Interviewer: How does an antibody grip a patch where acidic side chains, which favor water, sit beside hydrophobic ones, which avoid it? That is the problem at this site on a bacterial HIRAN domain-containing protein.

The target is: MNTMQYQPSRHIMDFHLAGFAYCDGLDVIEELRLGQAVQLVREEGNPHDPDAVAVLYKNTKIGYVPAQYNGLFSTLLYYGHGDILEARIQMVNLETHPERQFRVVVKVTDARGDVGA

The starting antibody Fv is: VH: QVQLVQSGAEVKKPGASVKVSCKAFGYTSLAYLIHWVRQAPGQGLEWVGWIHMLIVAENYAQKFQGRVTMTRDTSISTAYMELSRLRSDDTAVYYCARSKGRRSKDAIWGQGTMVTVSS VL: DIQMTQSPSSVSASVGDRVTIACRASESVGSYLNWYQQRPGKAPQLLIYAASKLASGVPSRFSGSGSGTDFTLTINSLQPEDFATYYCQQLNLPSITFGGGTKLEIK

Predicted structure:
């Protein structure tokens, strides 16, 4: 059980959301705003990439972590460490190319005892 | 209240192009898709493509790739479908339909536009 | 593209009957399947979305079931207004395709 001490979240990666046009993000497009929380979920059985990591807004898949960045998150999620990850929408630009309309930032809980204590 | 109104019937010769409009009334947001679906006389429904009214996104059925262009004018809440190099088997009623996405519980259809292609 | 096969192509039934219409996809579409009703001379209307959920304003005598490749529309206790043509539609991007339709006629 963790204590009530502050544990900072540290930036580890940000990326353009991949594959938005092939997912259900349009169902929730009006809710996809700067700062909204999203979830990273390992997509086991993906026929194109066994390390695929889906990005969900609530229960709706809105896209993927790009394959070039998904290895770290796939590993952490596989071993059950998803609770240390915080992902949020960092940028929304609906007037650009679909592969550049959304950015996601991911932070990780820093549980080292001597950080920000 | 909310409705889609399409442009009137068209008669065209083979080789020509047709542009059908679909104007939305009663909407407060552009966050929706306009699908285009056609139905030849006595036949079933055939999906042509969709365009999103808010974001830059569109998708065409493979059969129509290279012959169809979907555009929009957001200032008047209107979507357009243009089909080129018309053939007699393009004769159909062309519908526009609005939805928010693949899991939308609501769909609104236009009245349909008859396009006749004959020599 | 994903092929959608509807059966039967037509069915005759009486008011009060229970009717079942099938739709089969050539590959899995998950639950991305809609059912539409089209009365003669009218635009189609959405009945079922996400394989099994009733669209807005649709009577509870309509129900949908299935996932993956095999789907069923059931109409319990047919009413006079239910005599129409019914279409399934798969929405498993990038392709979107309709089934061939099932005409429901009064016996």
């Amino acid at each position: 059980m963790n204590t009530m001490q502050y544990q900072p979240s540290r930036h580890i990666m940000d990326f353009h959301l991949a594959g938005f046009a092939y997912c259900d993000g349009l169902d929730v497009i009006e809710e996809l705003r700067l700062g909204q929380a999203v979830q990273l979920v390992r997509e086991e059985g993906n026929p194109h990439d066994p390390d695929a990591v889906a990005v969900l807004y609530k229960n709706t898949k809105i896209g993927y972590v790009p394959a070039q960045y998904n290895g770290l998150f796939s590993t952490l999620l596989y071993y059950g460490h998803g609770d240390i990850l915080e992902a949020r929408i960092q940028m929304v630009n609906l007037e650009t190319h679909p592969e550049r309309q959304f950015r996601v930032v991911v932070k990780v809980t820093d549980a080292r005892g001597d950080v920000g204590a | 209240q909310v409705q889609l109104v399409q442009s009137g019937a068209e008669v065209k010769k083979p080789g020509a192009s047709v542009k059908v409009s679909c104007k939305a009334f009663g909407y407060t947001s552009l966050a929706y898709l306009i699908h285009w679906v056609r139905q030849a006389p006595g036949q079933g429904l055939e999906w042509v493509g969709w365009i999103h009214m808010l974001i830059v996104a569109e998708n065409y059925a493979q059969k129509f790739q290279g012959r169809v262009t979907m555009t929009r004018d957001t200032s008047i809440s209107t979507a357009y479908m243009e089909l080129s190099r018309l053939r007699s088997d393009d004769t159909a009623v062309y519908y526009c339909a609005r939805s928010k996405g693949r899991r939308s519980k609501d769909a609104i259809w236009g009245q349909g536009t008859m396009v006749t292609v004959s020599s | 593209d994903i092929q959608m096969t509807q059966s039967p192509s037509s069915v005759s039934a009486s008011v009060g009957d229970r009717v079942t219409i099938a739709c089969r996809a050539s590959e899995s579409v998950g639950s991305y399947l809609n059912w539409y009703q089209q009365r003669p001379g009218k635009a189609p209307q959405l009945l079922i979305y996400a394989a099994s959920k009733l669209a807005s304003g649709v009577p509870s005598r309509f129900s949908g079931s299935g996932s993956g490749t095999d789907f069923t529309l059931t109409i319990n206790s047919l009413q006079p207004e239910d005599f129409a043509t019914y279409y399934c539609q798969q929405l498993n991007l990038p392709s979107i395709t309709f089934g061939g339709g099932t005409k429901l006629e009064i016996k």

Designer: The structures and binding effects here are model predictions, so experiments might show something different. H: and L: mark the antibody's heavy and light chains, and unprefixed residues are the target's. Numbering is sequential along each chain.

At the start, CDR-H2 lies against Leu26, Ile29 and Leu94, and CDR-H3 faces Asp24 and Asp27. CDR-H1 reaches Leu26 and Glu30, while the light chain meets Tyr22 and Asp24.

Interviewer: The first round is L:I96V, in CDR-L3. What happens?

Designer: Predicted affinity falls sharply. L:Ile96 has no persistent target contact, yet removing a methyl group leaves no reliable binding pose. Direct contacts don't explain this.

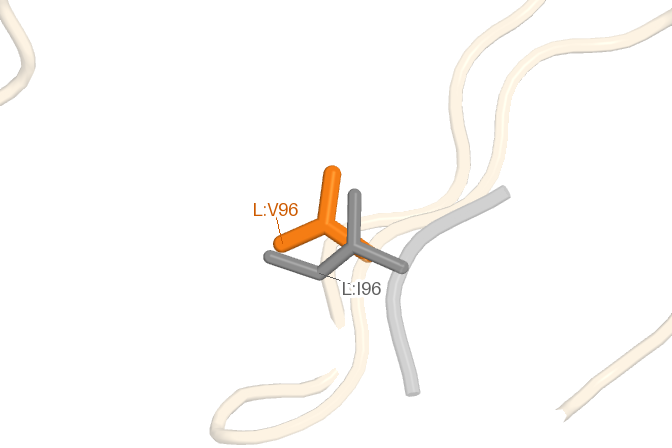
L:I96V overlaid on the earlier pose, with the old side chain gray and the new orange; target residues, blue in close-ups, are too distant to appear. Each close-up shows one of several predicted models, with close polar atoms joined by dashes; only those that persist from model to model count as bonds in the text.

Interviewer: What about H:H52I with H:V56Y, both in CDR-H2?

Designer: A large predicted loss. In the running best, H:His52 rests against Leu26, while H:Val56 touches Glu95 and hydrogen-bonds through its backbone to Leu94 and Gln101. The variant cannot be placed with confidence, and either mutation could be responsible.

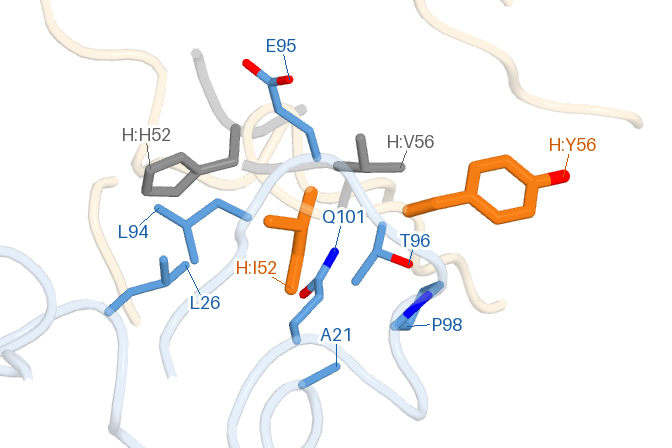
H:H52I and H:V56Y, with target residues including Leu26, Leu94, Glu95 and Gln101.

Interviewer: And H:V56H alone?

Designer: Predicted affinity is about unchanged, so valine stays. Histidine keeps the Glu95 contact and the bonds to Leu94 and Gln101. Those bonds use the antibody's backbone, which probably explains why this side-chain swap is tolerated.

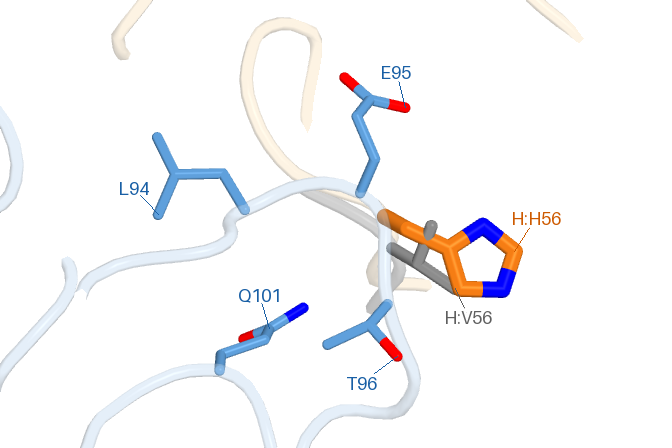
H:V56H beside the target's Leu94, Glu95, Thr96 and Gln101.

Interviewer: In CDR-H3, what does H:R102Y do?

Designer: It leaves predicted affinity level and isn't kept. Arginine forms a salt bridge with Asp24 and a backbone hydrogen bond to Asp27. Tyrosine instead lies against Ala21 and Leu26, while L:Tyr32 loses Asp24 and H:Ile55 loses Leu26. The new hydrophobic packing may offset what is given up.

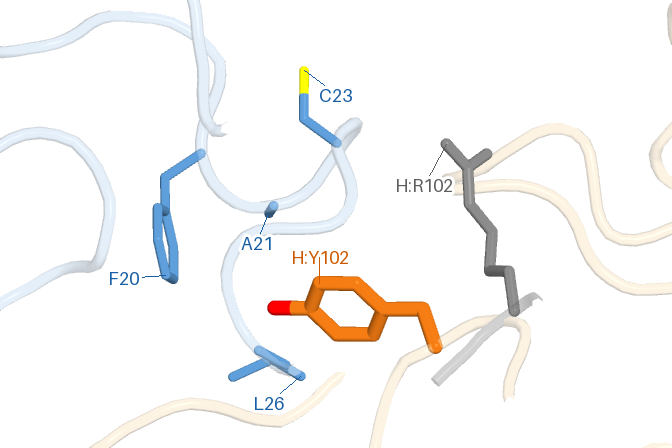
H:R102Y near the target's Phe20, Ala21, Cys23 and Leu26, with the old binder overlaid on the new pose.

Interviewer: How does L:L93G fare in CDR-L3?

Designer: Predicted affinity falls. Leucine sits against Tyr22, and the glycine variant has no dependable pose. Glycine removes the side chain and makes the backbone more flexible, and either effect could be costly.

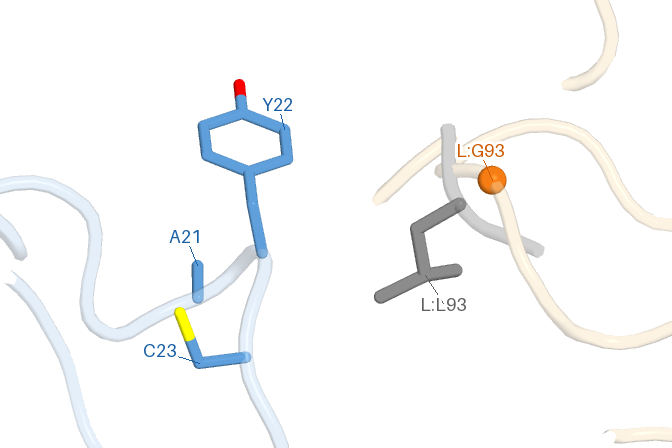
L:L93G with the target's Ala21, Tyr22 and Cys23.

Interviewer: Back in CDR-H3, what comes of H:R103N?

Designer: A predicted gain, making this the running best. Arginine only grazes Asp24 and Asp27, whereas asparagine hydrogen-bonds to both, although H:Gly101 loses its backbone bond to Asp27. A well-placed neutral donor seems to serve these carboxylates better than a loosely placed positive charge.

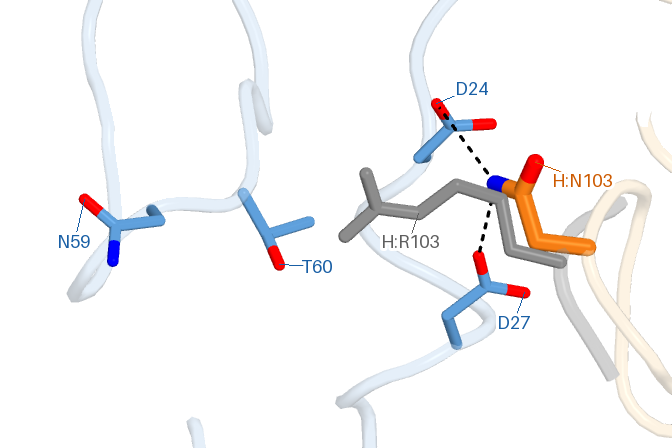
H:R103N with the target's Asp24, Asp27, Asn59 and Thr60.

Interviewer: What follows from H:I55L in CDR-H2?

Designer: Predicted affinity falls steeply. Isoleucine nestles among Leu26, Ile29 and Leu94, but with leucine no trustworthy pose emerges. The two have the same size and branch at different carbons, so this patch appears to demand a particular shape as well as hydrophobicity.

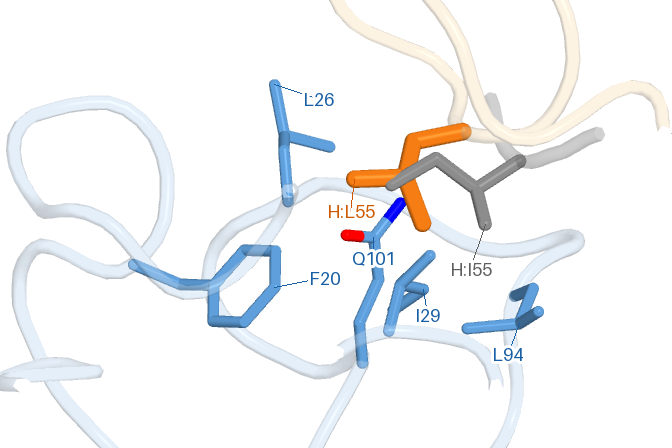
H:I55L among the target's Phe20, Leu26, Ile29, Leu94 and Gln101.

Interviewer: And H:L33S in CDR-H1?

Designer: Predicted affinity rises sharply, and the mutation joins H:R103N in the running best. Leucine presses against Leu26. Serine hardly reaches it, but H:Trp50 now makes contact there. My inference is that the smaller residue lets Leu26 settle against the broad tryptophan ring.

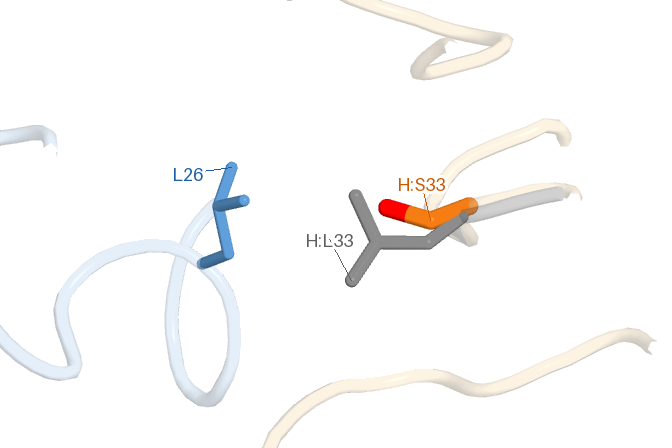
H:L33S beside the target's Leu26.

Interviewer: What about H:R102H in CDR-H3?

Designer: That brings a large predicted loss. Arginine here has its Asp24 salt bridge, its backbone bond to Asp27 and a hydrogen bond to the Tyr22 backbone. With histidine, the pose is uncertain. Lost charge alone is an incomplete explanation, since tyrosine is tolerated in the starting design. Perhaps histidine supplies neither arginine's reach nor tyrosine's alternative packing.

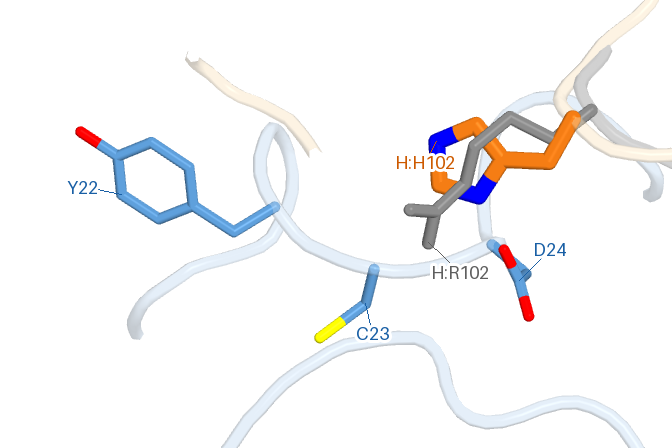
H:R102H with the target's Tyr22, Cys23 and Asp24.

Interviewer: The next round pairs H:A57L in CDR-H2 with the reversion H:N103R. What is the result?

Designer: Predicted affinity rises, and both enter the running best. H:Ala57 has no lasting contact, whereas leucine reaches Phe20, Ala21, Leu26 and Pro98, a nonpolar surface suited to it. H:Arg103 replaces asparagine's bonds with packing against Asp24 and Asp27, a backbone hydrogen bond to Asp27 and a hydrogen bond to Thr60. Arginine is more engaged than it is in the starting design, so neither mutation can take sole credit.

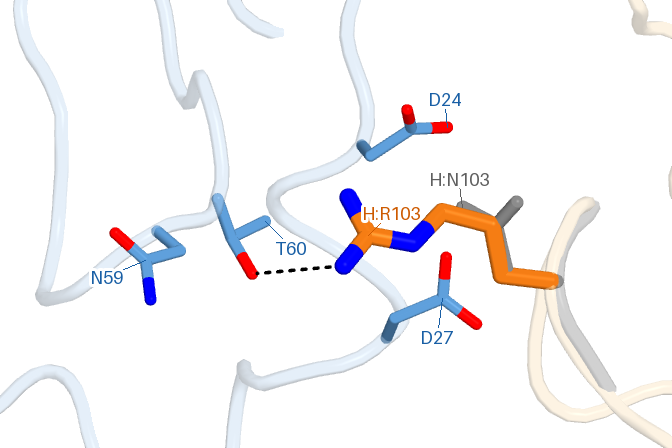
H:N103R with the target's Asp24, Asp27, Asn59 and Thr60.

Interviewer: How does L:I96V behave on this background?

Designer: It gives a predicted loss. Neither residue holds a target contact. Elsewhere, H:Arg72 gains a salt bridge with Glu95, but H:Lys100 stops packing against Asp27, and H:Arg103 loses its Asp24 packing and backbone bond to Asp27. L:Ile96 may help position CDR-H3 indirectly, which would fit both rounds.

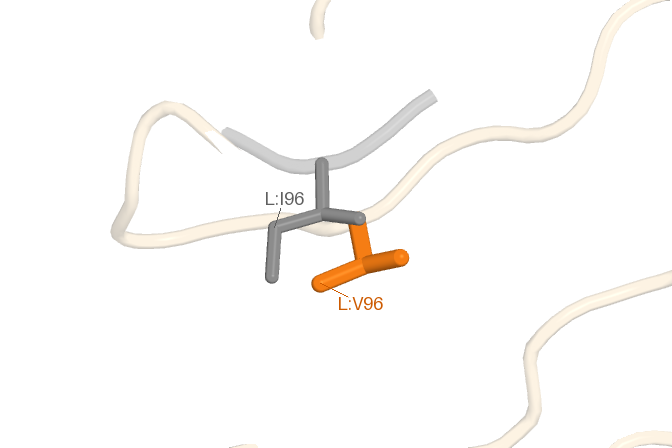
L:I96V, with no target residue near enough to be drawn.

Interviewer: What happens with H:A31W in CDR-H1 plus L:P94L in CDR-L3?

Designer: Predicted affinity falls. Tryptophan keeps alanine's Glu30 contact, adds a hydrogen bond there and reaches Ile29 and Leu94. Leucine keeps proline's Tyr22 contact and adds Ala21. However, H:Leu54 loses Ile29 and L:Leu93 loses Tyr22. The larger residues may displace their neighbors, though their separate effects are unknown.

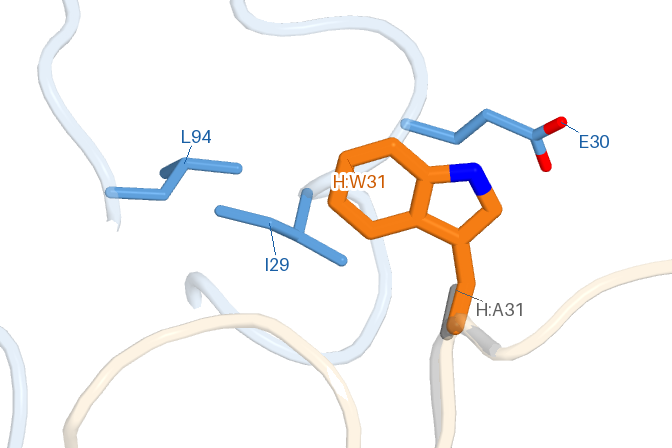
H:A31W with the target's Ile29, Glu30 and Leu94.

Interviewer: And H:R103K together with L:P94R?

Designer: The pair produces a predicted loss. Lysine only brushes Asp24 and Asp27, without arginine's bond to Thr60, and H:Lys100 loses its Asp27 packing. L:Arg94 still meets Tyr22, and L:Leu93 gains Cys23. A looser fit at the aspartates is a plausible cause, but so is replacing the rigid proline.

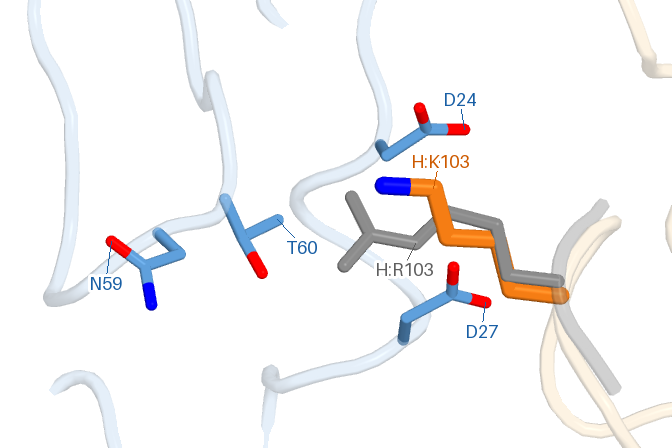
H:R103K near the target's Asp24, Asp27, Asn59 and Thr60.

Interviewer: What does H:K100M do in CDR-H3?

Designer: Predicted affinity falls. Lysine lies along Asp27 and hydrogen-bonds to its backbone. Methionine's side chain cannot donate that bond and merely skims Leu26 and Asp27. H:Arg103 also loses its Asp24 packing and backbone bond to Asp27, suggesting that lysine steadies the loop.

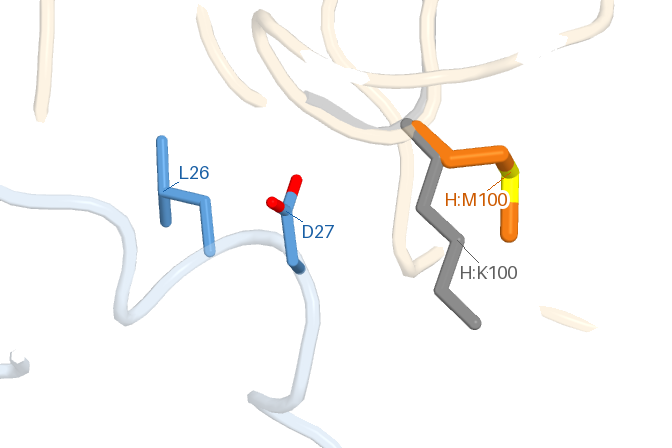
H:K100M beside the target's Leu26 and Asp27.

Interviewer: In the same loop, how about H:R103H?

Designer: Predicted affinity holds roughly steady, and arginine stays. Histidine lacks the Thr60 bond but still touches Asp24 and hydrogen-bonds to Asp27. As with asparagine, polar contact with the aspartates seems more important than a full positive charge.

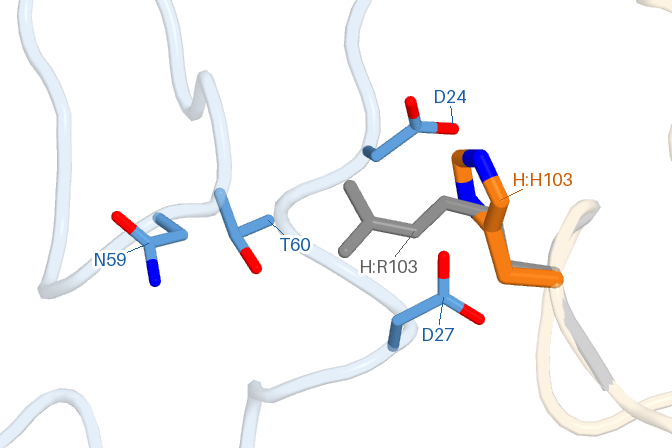
H:R103H with the target's Asp24, Asp27, Asn59 and Thr60.

Interviewer: What comes of H:S29R in CDR-H1?

Designer: There is no clear predicted change, so serine remains. It scarcely touches Glu30 in the running best, while arginine lies against it and forms a salt bridge. The cost of ordering a long side chain and stripping water from the charges may cancel the attraction.

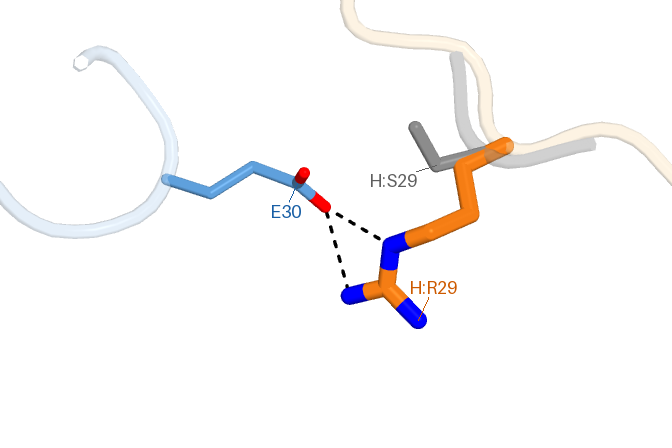
H:S29R beside the target's Glu30.

Interviewer: And H:I55Y in CDR-H2?

Designer: The predicted loss is large. Isoleucine now fits against Phe20, Leu94, Gln101 and Phe102, whereas tyrosine meets Leu26 and Leu94. Packing also disappears between H:Leu57 and Phe20, H:Lys100 and Asp27, and H:Arg103 and Asp24. The ring probably fits poorly and shifts the interface, consistent with the shape preference that H:I55L suggests.

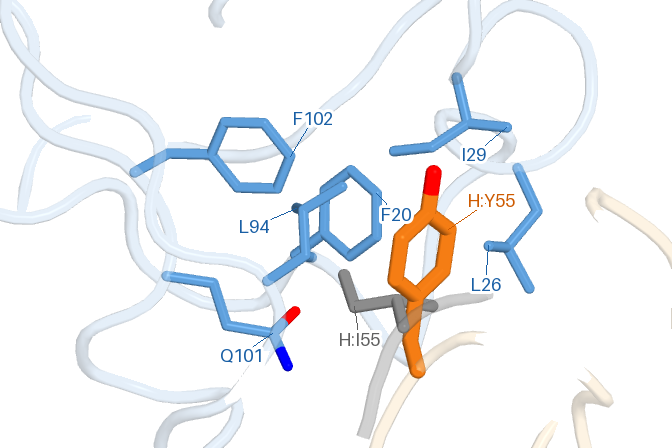
H:I55Y among the target's Phe20, Leu26, Ile29, Leu94, Gln101 and Phe102.

Interviewer: Which design is best overall?

Designer: The one carrying H:L33S and H:A57L, with H:Arg103 restored. It shows a large predicted gain over the start, and its interface is modelled with confidence.

Its sequence is: VH: QVQLVQSGAEVKKPGASVKVSCKAFGYTSLAYSIHWVRQAPGQGLEWVGWIHMLIVLENYAQKFQGRVTMTRDTSISTAYMELSRLRSDDTAVYYCARSKGRRSKDAIWGQGTMVTVSS VL: DIQMTQSPSSVSASVGDRVTIACRASESVGSYLNWYQQRPGKAPQLLIYAASKLASGVPSRFSGSGSGTDFTLTINSLQPEDFATYYCQQLNLPSITFGGGTKLEIK

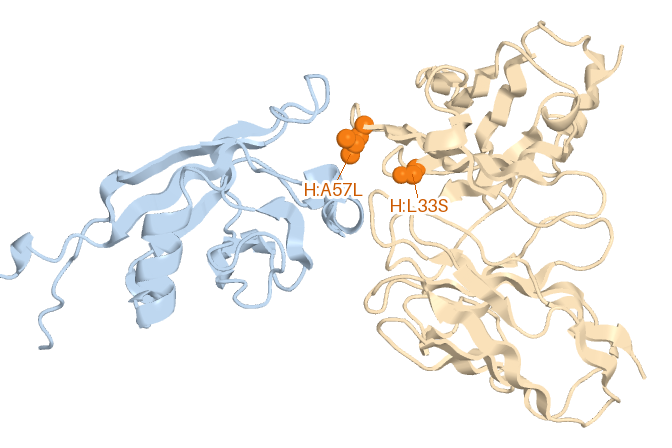
The final complex, with the target pale blue, the binder pale orange and the side chains from H:L33S and H:A57L as orange spheres.

Interviewer: So what does this target want from a binder?

Designer: The predictions favor closely fitted hydrophobic side chains in CDR-H2. H:Ile55 is especially sensitive, with H:Leu54 and H:Leu57 covering the surface around it and the H:Val56 backbone bonding to Leu94 and Gln101. Around Leu26, they favor a small H:Ser33 alongside the rings of H:Trp50 and H:His52.

At Asp24 and Asp27, they favor well-placed hydrogen-bond donors: H:Lys100, H:Arg102 and L:Tyr32, plus H:Arg103, where histidine does about as well and asparagine suits an earlier background. L:Leu93 and L:Pro94 provide nonpolar cover for Tyr22.

They argue against leucine or tyrosine in place of H:Ile55, methionine for H:Lys100, histidine for H:Arg102, and trimming L:Leu93 or L:Ile96, even though the latter makes no steady target contact. An extra salt bridge to Glu30 offers no clear predicted gain, and added bulk deserves caution wherever neighbors lose their own contacts.